Design review of an antibody Fv against an HTH arsR-type domain-containing protein

Target, an HTH arsR-type domain-containing protein: MTTEELRQHAGEATRLLKALANESRLMIMCNLAEGEMTVGQLNGVIPLSQSALSQHLALLRRDGLVKTRREAQTIYYSLIEGPASQVIQILHDIYCPSLG

Starting Fv, with heavy (HC) and light (LC) chains each numbered sequentially: VH: QITLKESGPTLVKPTQTLTLTCTVSGFSLTDYNVHWIRQPPGKALEWLGVILWFGSKRYNAAFMSRLTITKDNSKNQVVLTMNNMDPVDTATYYCARLADGTRAFGYWGQGTLVTVSS VL: DIQMTQSPSSLSASVGDRVTITCKASQDVKFLLAWYQQKPGKAPKLLIYDYSTRLTGVPDRFSGSGYGTDFTFTISSLQPEDIATYFCQQGKIGSRTFGQGTKLEIK

All structures and binding effects here were computed rather than measured, and may be mistaken.

The first step was HC Asn33Arg, in CDR-H1, where the asparagine hydrogen-bonded to the backbone of target Ala33. The mutation was predicted to be a large setback, and the starting sequence remained the working design. Arginine kept that bond and leaned on target Glu34, but HC Arg103 lost its packing on that glutamate and HC Phe54 left target Ala33. The longer side chain probably crowded its neighbours, outweighing a new salt bridge from HC Asp31 to target Lys67.

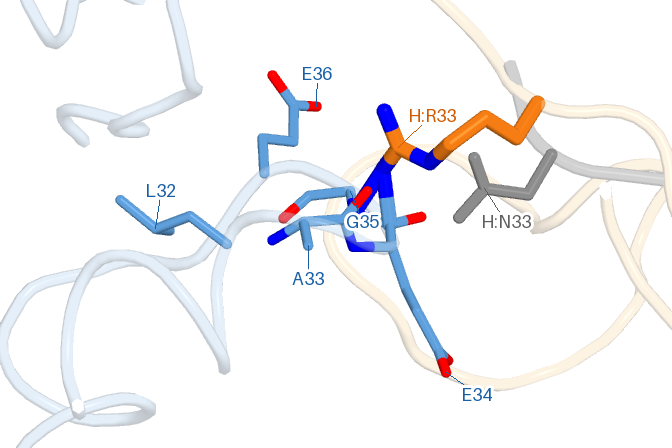
HC Asn33Arg near target Ala33 and Glu34, with the old side chain gray, the new one orange and target residues blue. Throughout, dashed lines are the polar contacts of just the one model drawn; the description keeps to bonds found in a majority of the models.

Next came LC Ser95Thr + Arg96Lys, in CDR-L3. The serine had no lasting target contact, while the arginine formed a salt bridge with target Glu34. The variant's predicted affinity increased, and it became the working design. Lysine preserved the salt bridge, and threonine grazed target Ser98 and Leu99. Either change might have improved the loop's fit, but their effects could not be separated.

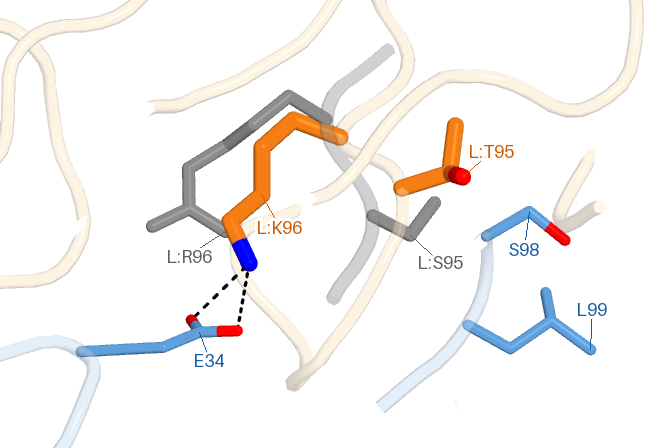
LC Ser95Thr + Arg96Lys with target Glu34, Ser98 and Leu99.

LC Gly94Leu changed the adjacent glycine, whose backbone hydrogen-bonded to target Glu34. Computed affinity turned out essentially unchanged, and glycine stayed. Leucine retained the bond and added packing on the same glutamate, but LC Ile93 lost target Cys30 and Asn31, and LC Leu32 lost target Val45. Those losses may have cancelled the gains here and on the heavy chain.

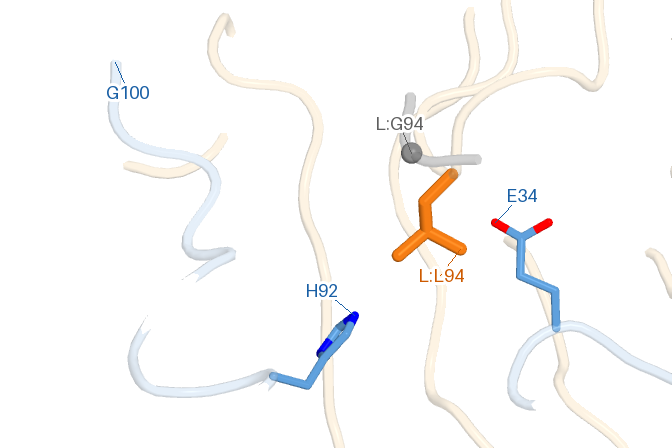
LC Gly94Leu with target Glu34, His92 and Gly100.

LC Asp50Ser + Gly94Gln altered that glycine again, along with a CDR-L2 aspartate that hydrogen-bonded to target Gln41. In terms of predicted binding, the pair fell far behind the working design and was dropped. The variant could not be placed reliably on the target, so its contacts offered no explanation and neither mutation could be singled out.

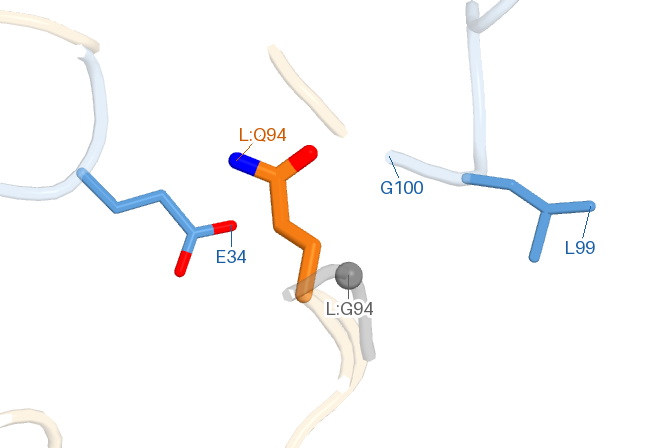
LC Gly94Gln, laid onto the earlier design's pose, with target Glu34, Leu99 and Gly100.

LC Phe31Ala, in CDR-L1, replaced a ring that rested on target Gln41, Gly44 and Val45. The prediction was a severe setback, and phenylalanine was retained. Alanine made no consistent contact, although LC Lys30 now lay against target Gly44. A glycine in a helix leaves a shallow surface that a flat ring can cover, and a methyl group was probably too short to reach it.

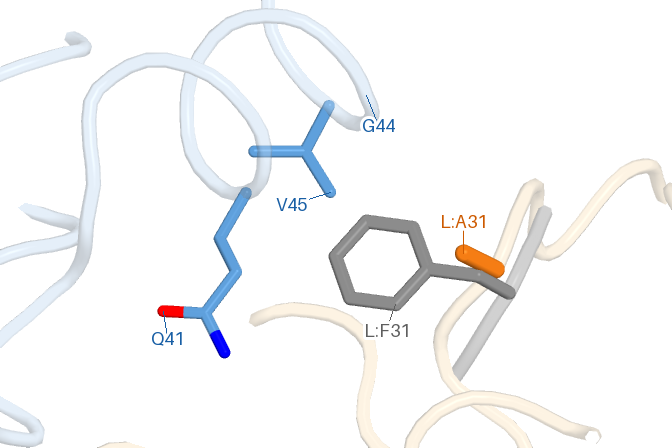
LC Phe31Ala with target Gln41, Gly44 and Val45.

The following step was HC Asn33Arg + Ser56Gln. The asparagine bonded to the backbone of target Ala33, and the CDR-H2 serine sat against target Gln89. Modelled affinity decreased, so neither mutation was kept. Both new residues preserved those contacts, but HC Phe54 again lost target Ala33. That recurrence suggested the arginine was disturbing its surroundings, though the glutamine's own effect remained unknown.

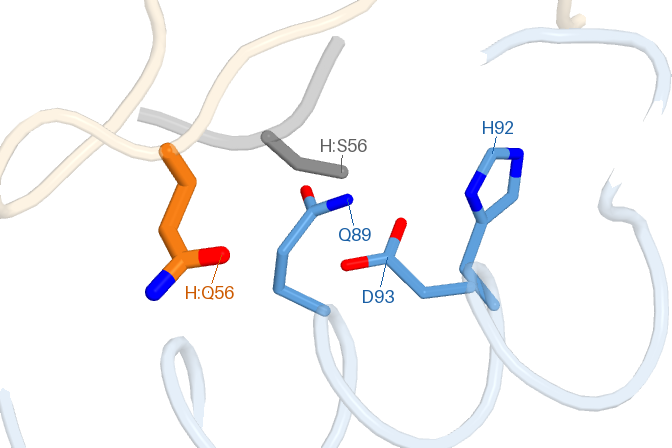
HC Ser56Gln with target Gln89, His92 and Asp93.

LC Ile93Pro changed a CDR-L3 side chain nestled against target Cys30, Asn31 and Glu34. Predicted affinity came out lower, and isoleucine stayed. Proline only brushed target Asn31 and Glu34 and no longer reached the cysteine. Because its ring folds back onto the backbone, it likely offered less surface to this helix, and it may also have constrained the loop.

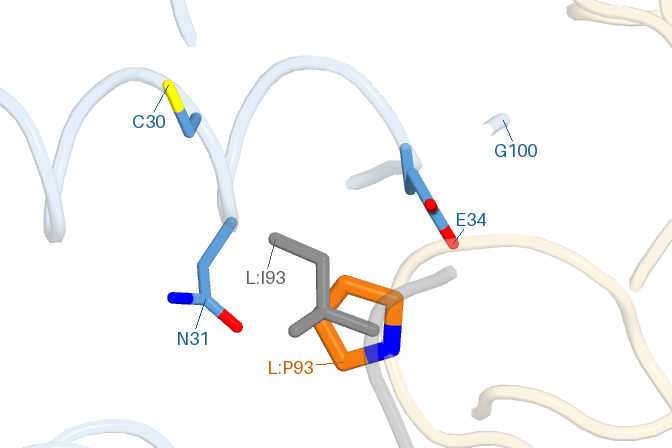
LC Ile93Pro with target Cys30, Asn31 and Glu34.

LC Phe31Ile returned to the ring covering target Gln41, Gly44 and Val45. For computed binding, this was a long way backward from the working design, and it was discarded. Isoleucine touched only the target glycine. Hydrophobicity alone therefore seemed insufficient, as a branched aliphatic side chain did not span the patch the way the ring had.

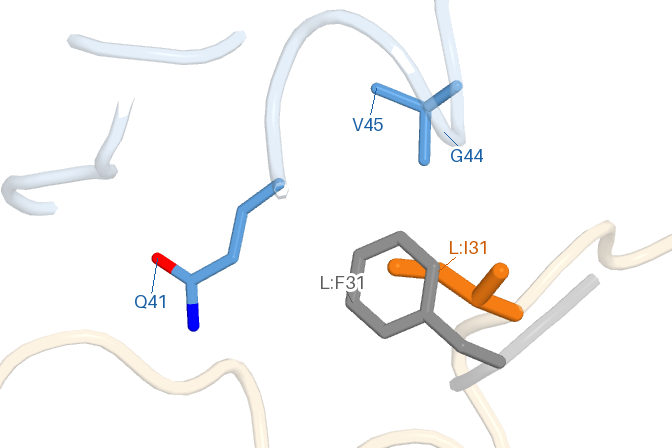
LC Phe31Ile with target Gln41, Gly44 and Val45.

HC Tyr59Gln + LC Lys96His involved a CDR-H2 tyrosine that skimmed target Pro97 and Ser98, and the lysine paired with target Glu34. The combination was expected to weaken binding and was not adopted. Neither new residue held a stable target contact. Histidine is shorter than lysine and mostly uncharged at neutral pH, so the missing salt bridge was a plausible cause, although the tyrosine's removal could have contributed.

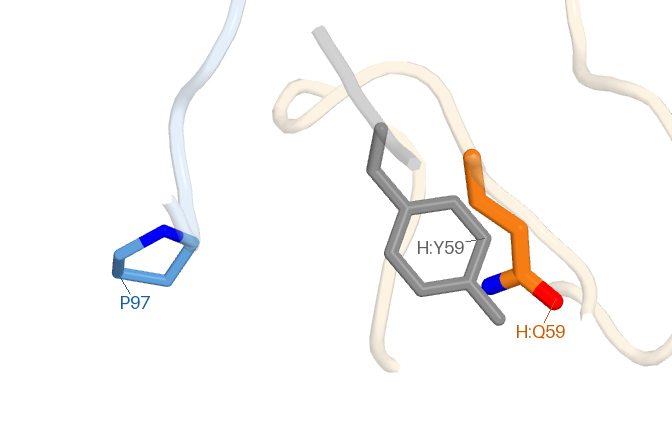
HC Tyr59Gln with target Pro97.

LC Lys92Met replaced a CDR-L3 lysine that had no persistent contact with the target. The variant's computed affinity rose, and it became the working design. Methionine itself made only glancing contact with target Glu34, but LC Thr95 gained a hydrogen bond to the backbone of target Leu99. The benefit may thus have been indirect, with the loop settling better against the end of the target chain.

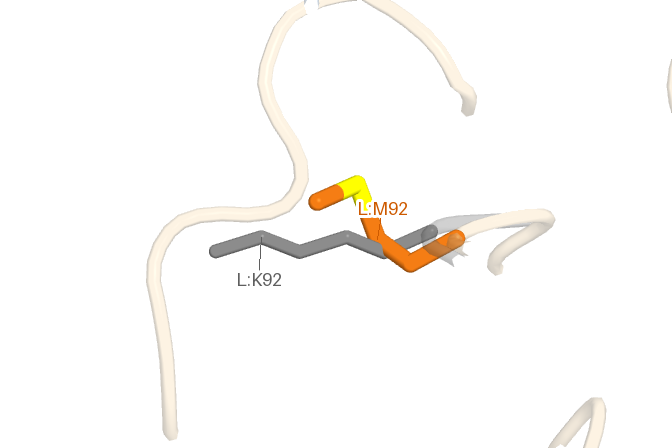
LC Lys92Met, with no target residue close enough to be drawn.

HC Trp53Phe, in CDR-H2, exchanged an aromatic residue lying against target Leu79 and Glu81. Modelled affinity turned out higher, and the mutation joined the working design. Phenylalanine kept the same partners, while the backbone of HC Lys57 gained a hydrogen bond to target Gln89. The smaller ring probably supplied enough packing while letting the rest of the loop sit more comfortably.

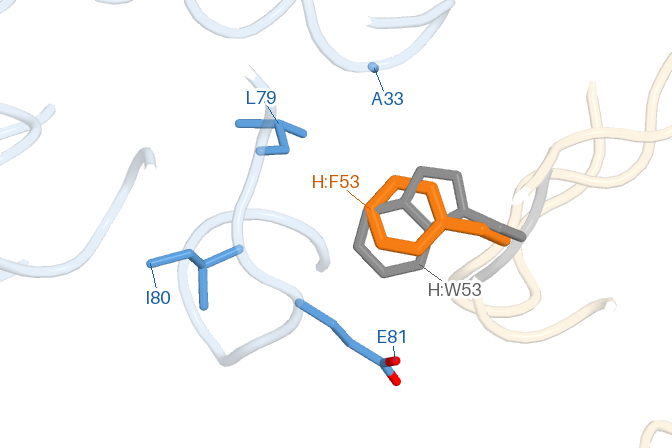
HC Trp53Phe with target Ala33, Leu79, Ile80 and Glu81.

LC Gly94Met revisited the glycine whose backbone bonded to target Glu34. In predicted binding it fell short of the working design and was set aside. Methionine pressed against the glutamate, but the backbone bond disappeared, as did the bonds from HC Lys57 and Arg58 to target Gln89. Since leucine had earlier kept the backbone bond and been tolerated, lost hydrogen bonding seemed a better explanation than bulk alone.

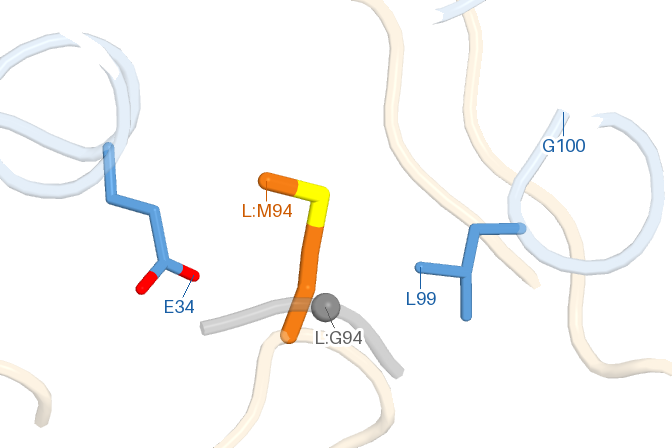
LC Gly94Met with target Glu34, Leu99 and Gly100.

HC Asn33Ser + LC Lys96Arg changed the asparagine bonded to the backbone of target Ala33 and the lysine bridging to target Glu34. The pair was a predicted setback and was not carried forward. Arginine maintained the salt bridge, but serine had no regular contact, and the backbone bonds from LC Gly94 to target Glu34 and HC Lys57 to target Gln89 were lost. A new bridge from HC Arg58 to that glutamate apparently did not compensate. Serine may have been too short, though the step did not isolate it.

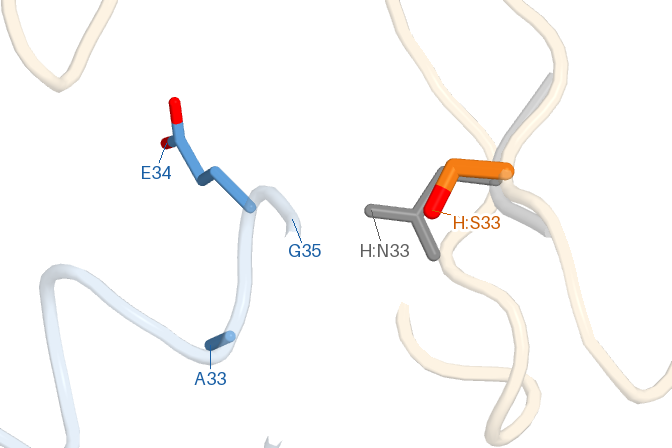
HC Asn33Ser with target Ala33, Glu34 and Gly35.

HC Asp100Pro + LC Thr95Ser came next. The CDR-H3 aspartate sat near the similarly charged target Glu36, and the threonine hydrogen-bonded to the backbone of target Leu99. Predicted affinity was maintained, and the working design stood. Proline lightly touched target Glu36 and Arg69, while serine reproduced threonine's bonding. Removing the charge brought no evident gain, unless another effect of the pair masked it.

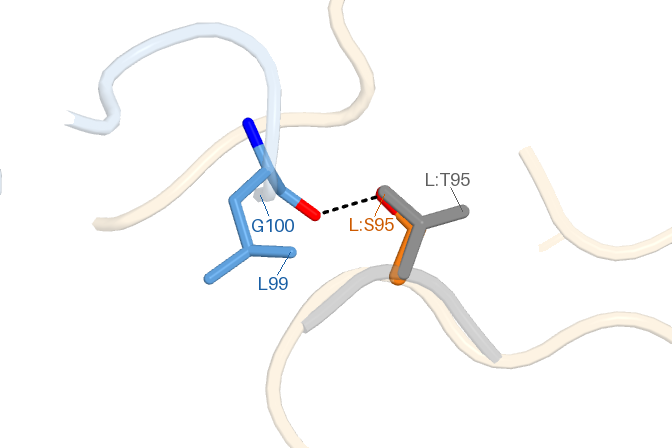
LC Thr95Ser with target Leu99 and Gly100.

HC Asp100Gln changed only the aspartate beside target Glu36. Computed affinity proved about the same, so aspartate remained. Glutamine lay against the glutamate, but HC Gly101 lost its backbone hydrogen bond to that residue. Relief of the repulsion may have been offset by the lost bond, or the repulsion may have been mild to begin with.

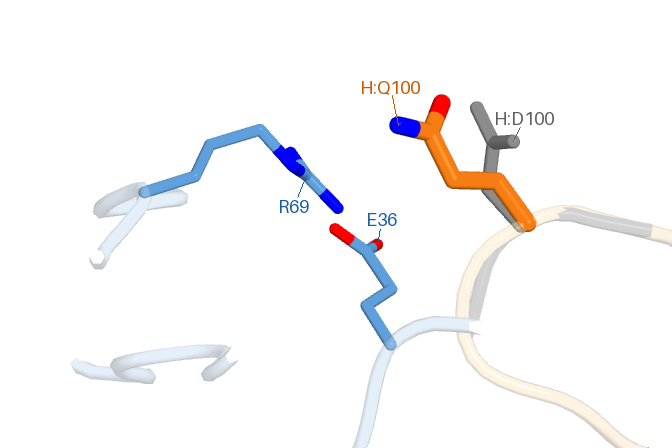
HC Asp100Gln with target Glu36 and Arg69.

LC Phe31Arg put a charged side chain in place of the ring on target Gln41, Gly44 and Val45. In modelled binding this was a loss relative to the working design, and phenylalanine stayed. Arginine contacted target Gln41 and hydrogen-bonded to the backbone of target Gly40, but did not touch the rest of the patch. LC Ile93 also lost target Asn31. The polar contact seemingly could not replace broad aromatic packing.

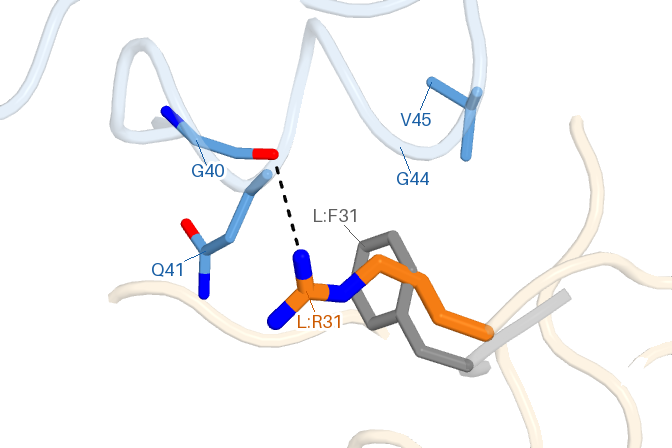
LC Phe31Arg with target Gly40, Gln41, Gly44 and Val45.

HC Arg103Asn + LC Ile93Phe altered both CDR3 loops. The arginine hydrogen-bonded to the backbone of target Asn31, Gly35 and Glu36 and lay along target Glu34, Gly35 and Met37, while the isoleucine touched target Cys30, Asn31 and Glu34. The pair was predicted to be a major setback and was rejected. Asparagine scarcely reached target Glu34. Phenylalanine kept target Cys30 and Glu34, trading Asn31 for His92 and Leu99. Losing the arginine's network was the likelier cause, but neither mutation was tested alone.

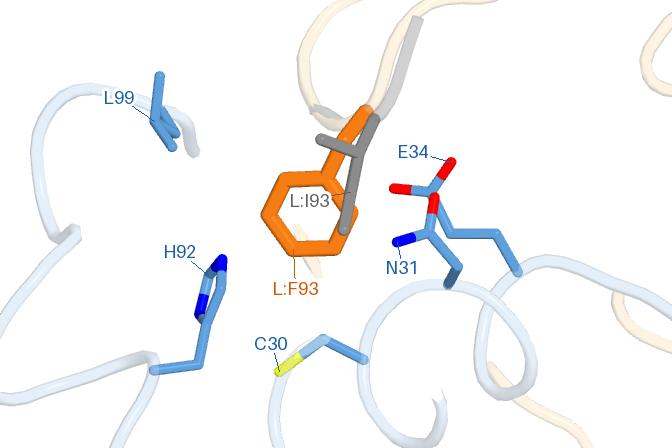
LC Ile93Phe with target Cys30, Asn31, Glu34, His92 and Leu99.

The best design carried HC Trp53Phe and LC Lys92Met + Ser95Thr + Arg96Lys. It was predicted to bind far better than the starting Fv, with a confidently modelled interface.

Final sequence: VH: QITLKESGPTLVKPTQTLTLTCTVSGFSLTDYNVHWIRQPPGKALEWLGVILFFGSKRYNAAFMSRLTITKDNSKNQVVLTMNNMDPVDTATYYCARLADGTRAFGYWGQGTLVTVSS VL: DIQMTQSPSSLSASVGDRVTITCKASQDVKFLLAWYQQKPGKAPKLLIYDYSTRLTGVPDRFSGSGYGTDFTFTISSLQPEDIATYFCQQGMIGTKTFGQGTKLEIK

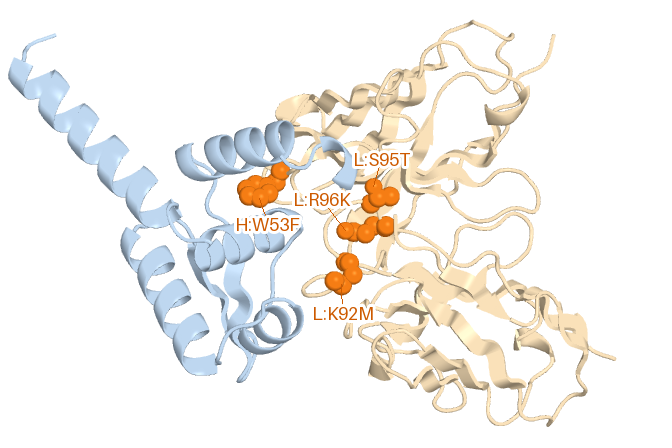
The final complex, with the target pale blue, the binder pale orange and side chains that differ from the start as orange spheres.

Overall, the predictions favored a binder that gripped the target from Cys30 to Met37, where a helix runs into a loop. HC Asn33 and Arg103 supplied hydrogen bonds to the backbone there, and LC Ile93 supplied hydrophobic packing. Target Glu34 was served by a positive side chain at LC position 96 and the backbone of LC Gly94. On one flank, target Gln41, Gly44 and Val45 favored phenylalanine at LC position 31 over every replacement tried, with LC Asp50 bonding to the glutamine. On the other, target Leu79 and Glu81 were better matched by phenylalanine than tryptophan at HC position 53. Methionine was preferred to lysine at LC position 92, and either small hydroxyl residue at LC position 95 could bond to target Leu99.

The predictions argued against arginine at HC position 33, alanine, isoleucine or arginine at LC position 31, proline at LC position 93 and methionine at LC position 94. Paired mutations also counselled, less directly, against giving up HC Arg103, LC Asp50 or the charge at LC position 96. Neutralizing HC Asp100 offered no computed advantage, and new contacts generally did not pay when they displaced existing packing or backbone hydrogen bonds.